# Redesigning a nanobody against the copper chaperone CopZ

The surface this nanobody covered on CopZ from Gracilimonas was a helix, acidic at one end and more neutral further along, together with the loops beside it. What follows are computed structures and predicted changes in binding, none of them measured.

Target: MKTLTKTILRSDELNCPSCVNNIESNLNSMEGIEKATVKFNSGKIEVDHNPELVTEDDLLAAVQQSGYSATVSPF

Starting nanobody: QVQLVETGGGLVQPGGSLRLSCTASGFTFDKSAMTWYRQAPGKQRELVAVILARLGTTNYTDSVRGRFTISRDNTKNMVYLQMNSLKPEDTAVYYCNVPSNESWGQGTQVTVSS

Here is the predicted structure of the unmutated complex.
């Protein structure tokens, strides 16, 4: 069984409810992602994923594909 | 430091094809998603295609879906963009990049004109 890890991304561009839905829908559709949750008020995107299937760069790419800039954050 | 060199651009007639290449160095290629962007004169740079690091899953902006194919060769640290059925609106400078890198290479010019 593969171990899940949690990656936290931050974006300063999360300023509407549709932003949340777009990002969560895109991320949650990806193989290797267990759960993605956007914290609208803090601008954090929390992702539980299998790092052997989805890397941190893969997560950044997916958020960028949704139209938003983001960075990996330790918290 | 990340280095990205785009090649393969040129002048082509509508309906034609081109294959772009991106040689990458200065990072762990097999852990990085790879992207192609383009920028037409007077427009913002836009994402064209993505290929993920582990599963190799691809995705495309709607205007190129079905015409462009992104691929990668991890043994050569290269990324490709096969562009078929080219249209004048595909005219742009094309760039490859990785999601975490803020620096851009010189790009390669693609011009689709009769």
């Amino acid at each position: 069984m593969k171990t899940l890890t949690k990656t936290i991304l931050r974006s300063d561009e999360l300023n509407c409810p549709s932003c949340v839905n777009n990002i969560e829908s895109n991320l949650n559709s990806m193989e290797g992602i267990e759960k993605a949750t956007v914290k609208f008020n803090s601008g954090k995107i929390e992702v539980d994923h299998n790092p052997e299937l989805v890397t941190e760069d893969d997560l950044l790419a997916a958020v960028q594909q949704s139209g938003y800039s983001a960075t990996v954050s330790p918290f | 430091q990340v280095q990205l060199v785009e090649t393969g651009g040129g002048l082509v007639q509508p309906g034609g094809s081109l294959r772009l290449s991106c040689t990458a160095s200065g990072f762990t290629f097999d852990k990085s998603a790879m992207t192609w962007y383009r920028q037409a004169p007077g427009k913002q740079r836009e994402l064209v295609a993505v290929i993920l690091a582990r599963l190799g899953t691809t995705n495309y902006t709607d205007s190129v879906r079905g015409r462009f194919t992104i691929s990668r060769d991890n043994t050569k640290n290269m990324v490709y963009l096969q562009m078929n059925s080219l249209k004048p609106e595909d005219t742009a400078v094309y760039y490859c990049n990785v999601p975490s890198n803020e620096s851009w290479g010189q790009g390669t010019q693609v011009t689709v004109s009769s």

Numbering runs sequentially along each chain, without an antibody scheme. Each variant was built on the best design so far, called the working design, and compared with it.

## Ser32Arg, Ala33Asp and Leu52Asn

In the binder's CDR1, Ser32 hydrogen-bonded to target Asp57, and Ala33 grazed Asp57, Asp58 and Ala61. Leu52 in CDR2 rested against target Asp58. Replacing all three was instructive, because it severely impaired predicted binding. No reliable pose emerged. Asp33 may have been repelled by the target's aspartates, but the effects could not be separated.

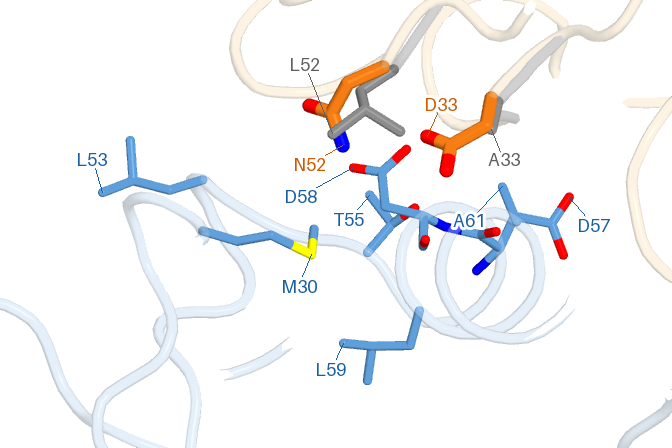
Ala33Asp and Leu52Asn laid onto the earlier pose near target Asp57, Asp58 and Ala61, with old side chains gray, new ones orange and target residues blue. In every panel, a dashed line is a polar contact in that particular model; the description keeps to bonds found in a majority of the models.

## Asn59Trp and Ser100Arg

Asn59 in CDR2 packed against and hydrogen-bonded to target Gln65, while Ser100 in CDR3 only brushed Asp57 and Leu60. The consequence of replacing both was stronger predicted binding, and this became the working design.

Arg100 formed salt bridges with target Glu56 and Asp57 and lay against Asp57 and Leu60. Trp59 kept the packing on Gln65 without the hydrogen bond. Binder Leu47 shifted from Gln65 to Gln64, and binder Pro99 lost its backbone hydrogen bond to Gln64. Charge pairing is a plausible source of the gain, though neither replacement was tried alone.

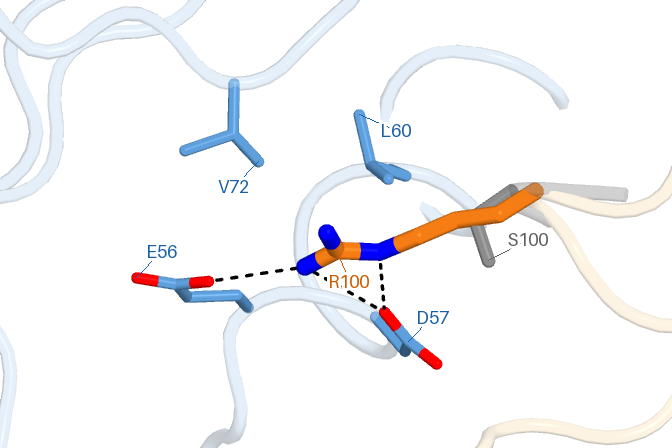
Ser100Arg with target Glu56, Asp57 and Leu60.

## Lys31Ser

Lys31 in CDR1 made a backbone hydrogen bond to target Thr55. Think of Lys31Ser as roughly neutral for predicted binding; it was not kept. Serine made the same bond, which suggested that the main chain did the work here.

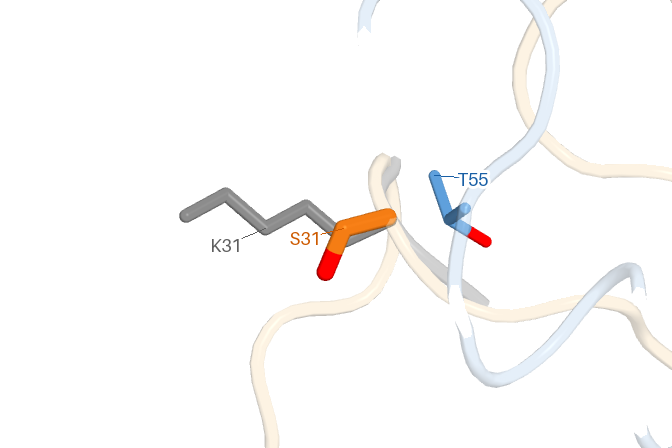
Lys31Ser beside target Thr55.

## Val50Ile

Val50 in CDR2 only just reached target Ala61 and Gln65. The computed verdict on Val50Ile was beneficial, and it joined the working design.

Isoleucine packed against both residues, its extra carbon probably filling a small gap over the helix. Binder Pro99 regained its backbone hydrogen bond to Gln64, while Leu47 lost its packing there.

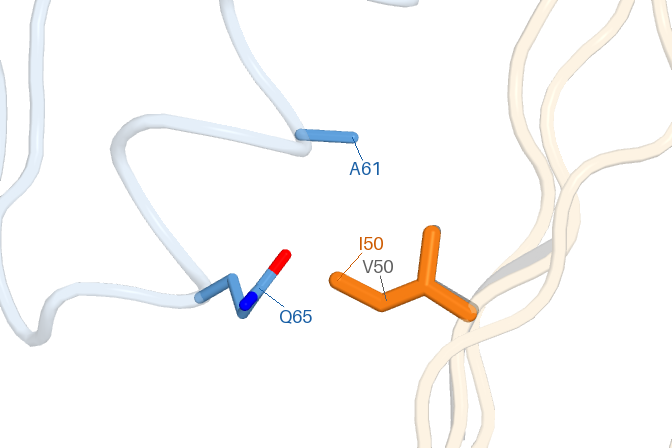
Val50Ile with target Ala61 and Gln65.

## Ile50Asn and Pro99Asp

Ile50 covered target Ala61 and Gln65. Pro99 in CDR3 sat on Asp57, Leu60 and Ala61, besides bonding to Gln64. Once both replacements were introduced, the nanobody became a far weaker binder in the prediction, with no dependable pose. Both put polar groups where nonpolar side chains had packed, and Asp99 brought negative charge toward Asp57. Either could have been responsible.

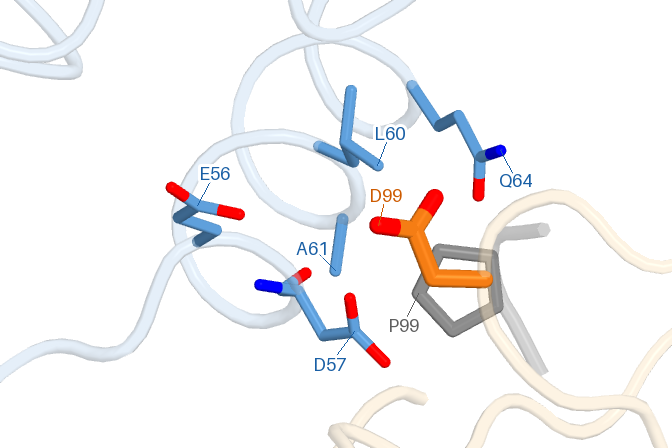
Pro99Asp laid onto the earlier pose near target Asp57, Leu60, Ala61 and Gln64.

## Leu55Phe and Pro99Phe

Leu55 in CDR2 lay against the target's loop residues Glu31 and Leu53, and Pro99 sat on the helix. Relative to the working design, two phenylalanines made the predicted interaction much weaker. The variant could not be placed with confidence. Keeping both sites hydrophobic was not enough, perhaps because a ring was too bulky or CDR3 needed proline's rigidity.

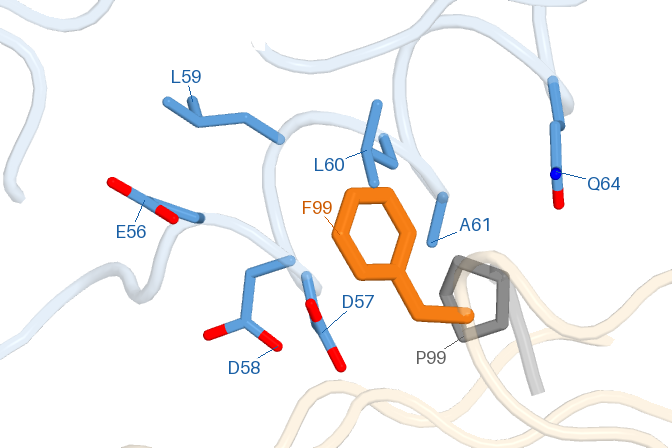
Pro99Phe laid onto the earlier pose near target Asp57, Leu60, Ala61 and Gln64.

## Arg54Lys

Arg54 in CDR2 stretched along target Glu52, Leu53 and Thr55. Arg54Lys was worth a look, because it hardly moved predicted binding. Lysine packed against the same residues, so arginine's guanidinium group seemed dispensable. The working design kept Arg54.

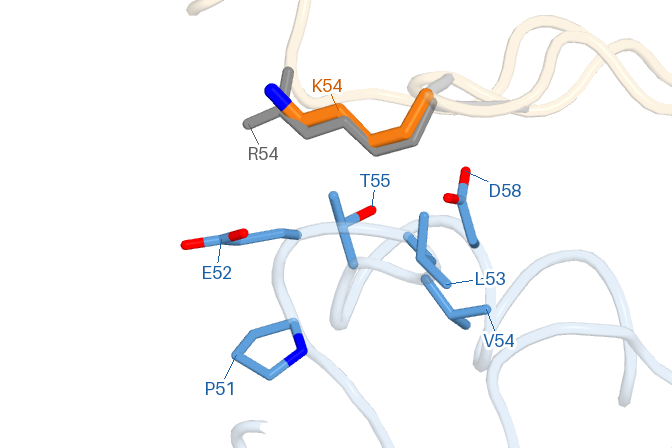
Arg54Lys along target Glu52, Leu53 and Thr55.

## Lys31Ser again

The same replacement came up again at Lys31, whose backbone bonded to target Thr55. The consequence was essentially preserved binding in the model. The bond again survived, and Lys31 stayed.

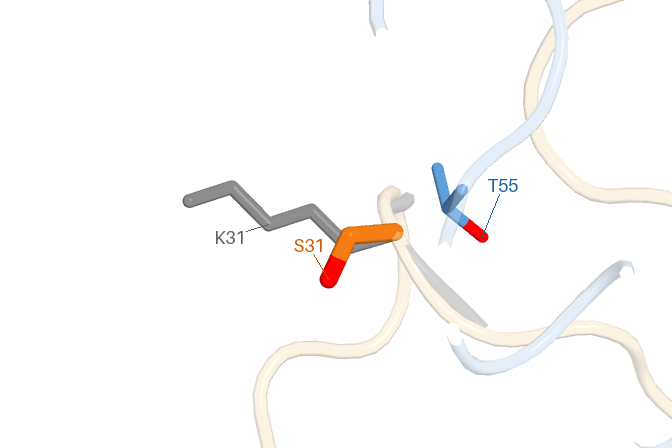
Lys31Ser next to target Thr55.

## Arg54Ser

This variant shortened Arg54, which ran along target Glu52, Leu53 and Thr55. Think of Arg54Ser as a downgrade to predicted binding.

Serine hydrogen-bonded to the backbone of Glu52 and still touched Leu53, but no longer packed on Glu52 or Thr55. Binder Leu55 also lost contact with Leu53. Since lysine had been tolerated, the position probably benefited from length, positive charge or both.

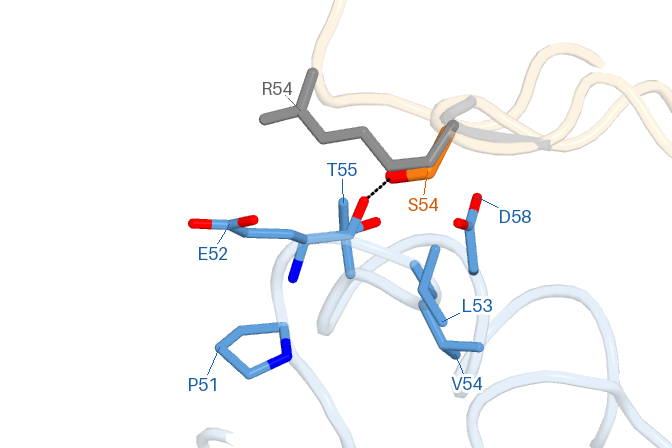
Arg54Ser beside target Glu52, Leu53 and Thr55.

## Ala33Arg

Ala33 made only glancing contact with target Asp57, Asp58 and Ala61. The computed verdict on Ala33Arg was strongly detrimental, and no convincing pose was found.

Arginine's charge should have suited the aspartates, so crowding is the likelier explanation. That would also fit the earlier variant containing Asp33. A lightly touching residue does not necessarily have room to grow.

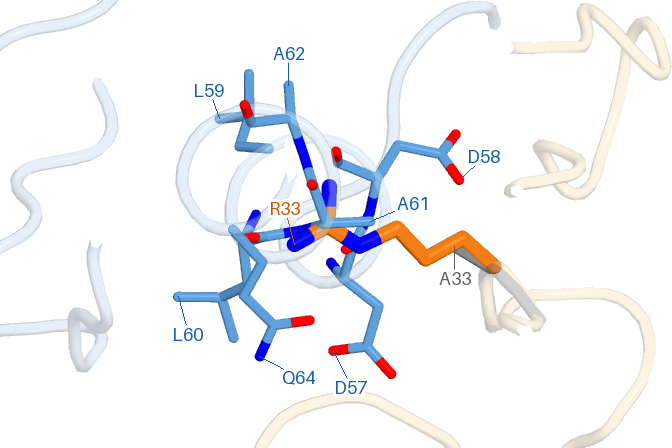
Ala33Arg laid onto the earlier pose near target Asp57, Asp58 and Ala61.

## Ile50Tyr and Arg100Lys

Ile50 packed on target Ala61 and Gln65, and Arg100 paired with Glu56 and Asp57. With both replaced, the nanobody was predicted to be a weaker binder.

Yet Lys100 kept the salt bridges and packing, and Tyr50 added contact with Ala62 and a hydrogen bond to Gln65. Target Gln64 gained a hydrogen bond from binder Tyr37 and packing from Leu47, but lost its bond to Pro99. These contacts did not clearly explain the decline.

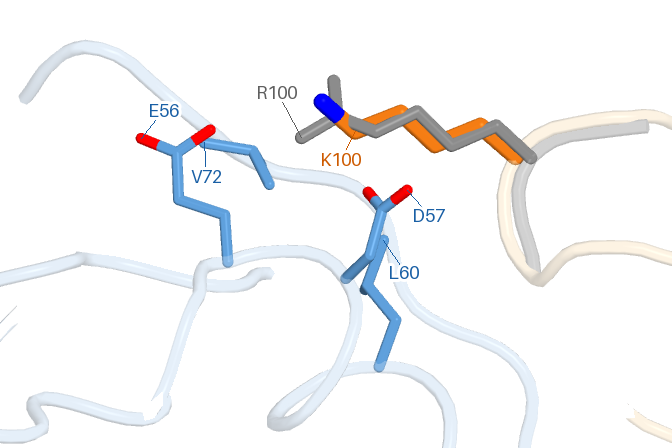
Arg100Lys with target Glu56, Asp57 and Leu60.

## Arg54Trp and Leu55Lys

Arg54 and Leu55 together covered target Glu31, Glu52, Leu53 and Thr55. Compared with the working design, replacing them made the modelled interaction far weaker, and the pose became uncertain. Tryptophan removed a flexible, charged chain, while lysine put a charge where leucine had met target Leu53. Either might have disrupted the fit against the loops.

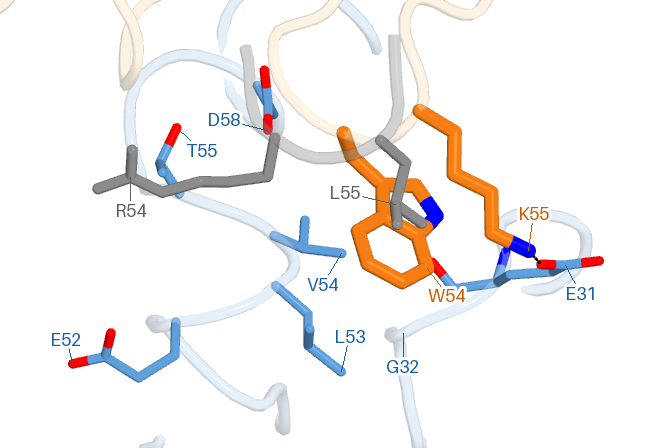
Arg54Trp and Leu55Lys near target Glu31, Glu52, Leu53 and Thr55.

## Leu52Tyr, Arg54Lys and Glu102Asp

Leu52 packed only on target Asp58, Arg54 followed the loop from Glu52 to Thr55, and Glu102 in CDR3 had no lasting target contact. This combination deserved a look, because it improved predicted binding. All three replacements entered the working design.

Tyr52 spread across target Met30, Asp58, Ala61 and Ala62, and hydrogen-bonded to Gln65 and the backbone of Ala62. Lys54 kept arginine's contacts, and Asp102 stayed clear of the target. With Arg54Lys about neutral alone, tyrosine was the likeliest contributor, although it was not isolated.

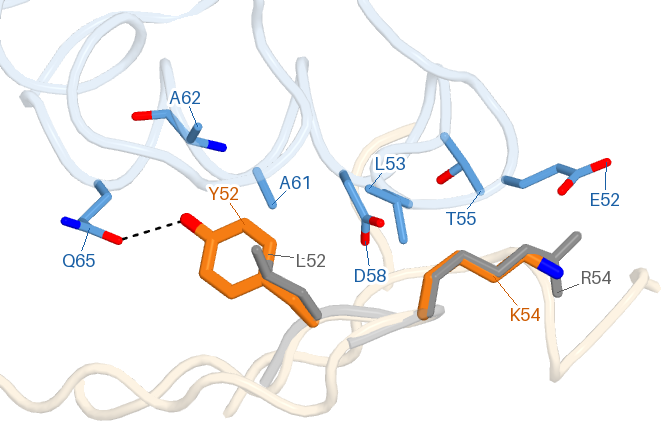
Arg54Lys and Leu52Tyr with target Glu52, Leu53, Thr55, Asp58, Ala61, Ala62 and Gln65.

## Ser32Tyr and Arg100Asn

Ser32 hydrogen-bonded to and packed against target Asp57, and Arg100 made salt bridges with Glu56 and Asp57. The consequence of replacing both was greatly weakened predicted binding, without a trustworthy pose. Asparagine cannot form salt bridges, and tyrosine may have been too large for serine's place, so Asp57 may have lost both partners at once.

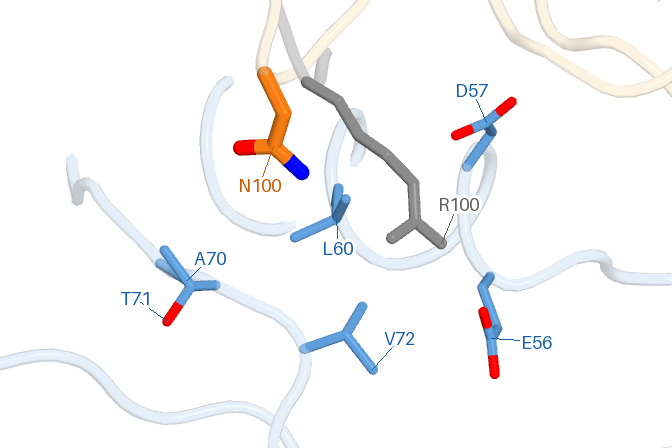
Arg100Asn near target Glu56, Asp57 and Leu60.

## Tyr52Gly

Tyr52 reached from target Met30 across the helix to Gln65. Think of Tyr52Gly as a major downgrade to predicted binding. No credible pose remained. Glycine removed the ring and hydroxyl and may also have loosened CDR2, which supported an important role for this side chain.

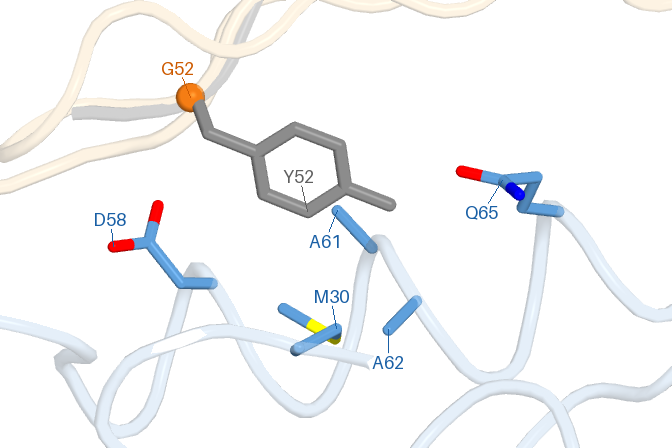
Tyr52Gly laid onto the earlier pose near target Met30, Asp58, Ala61, Ala62 and Gln65.

## Leu55Met and Pro99Gln

Leu55 touched target Glu31 and Leu53, while Pro99 packed on Asp57, Leu60 and Ala61 and bonded to Gln64. The computed verdict on this pair was heavily detrimental.

Met55 held no steady contact, Gln99 merely grazed target Ala70, and binder Arg100 lost its packing on Asp57. The binder appeared to have shifted, though neither replacement could be singled out.

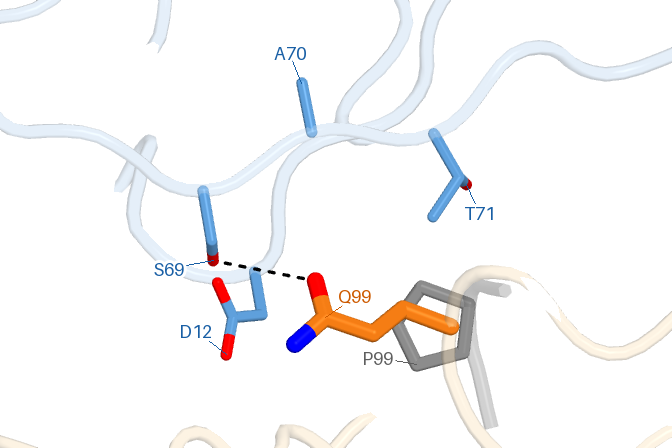
Pro99Gln, with the old binder laid onto the new pose, near target Ser69, Ala70 and Thr71.

## The resulting design

The best design carried Val50Ile, Leu52Tyr, Arg54Lys, Asn59Trp, Ser100Arg and Glu102Asp. It was predicted to bind far better than the starting nanobody, with a confidently modelled interface.

Final nanobody: QVQLVETGGGLVQPGGSLRLSCTASGFTFDKSAMTWYRQAPGKQRELVAIIYAKLGTTWYTDSVRGRFTISRDNTKNMVYLQMNSLKPEDTAVYYCNVPRNDSWGQGTQVTVSS

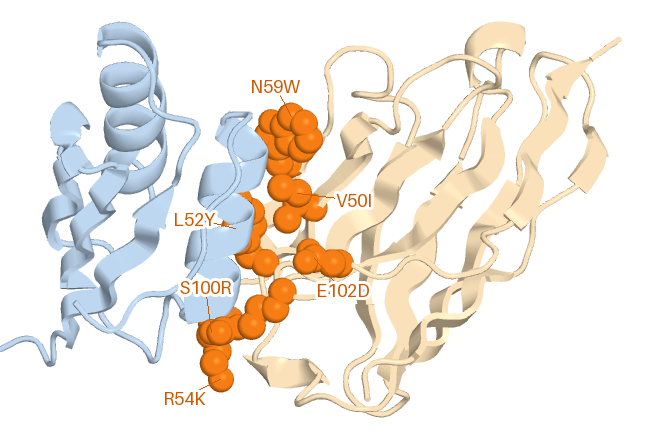
The final complex, with the target pale blue, the binder pale orange and side chains that differ from the start as orange spheres.

## What this target wants from a binder

At the acidic end of the helix, the predictions favored arginine at binder position 100, facing target Glu56 and Asp57. Small residues suited the spots nearby: Ser32 bonded to Asp57, Ala33 apparently had little room, and the backbone of Ala53 bonded to Asp58.

Further along, they favored close packing over target Ala61, Ala62 and Gln65, with isoleucine at 50 and a tyrosine at 52 that both packed and hydrogen-bonded. Trp59 covered Gln65, though its own contribution was unresolved. Pro99 lay across Asp57, Leu60 and Ala61. Against the loops, the models preferred a long, basic residue at 54 and leucine at 55, while position 31 accepted lysine or serine.

The predictions argued against arginine at 33, glycine at 52 and serine at 54, each tried alone. Every variant that replaced Ser32, Leu55 or Pro99 also fared far worse in the models, but always with other replacements present, so keeping those residues is the cautious reading.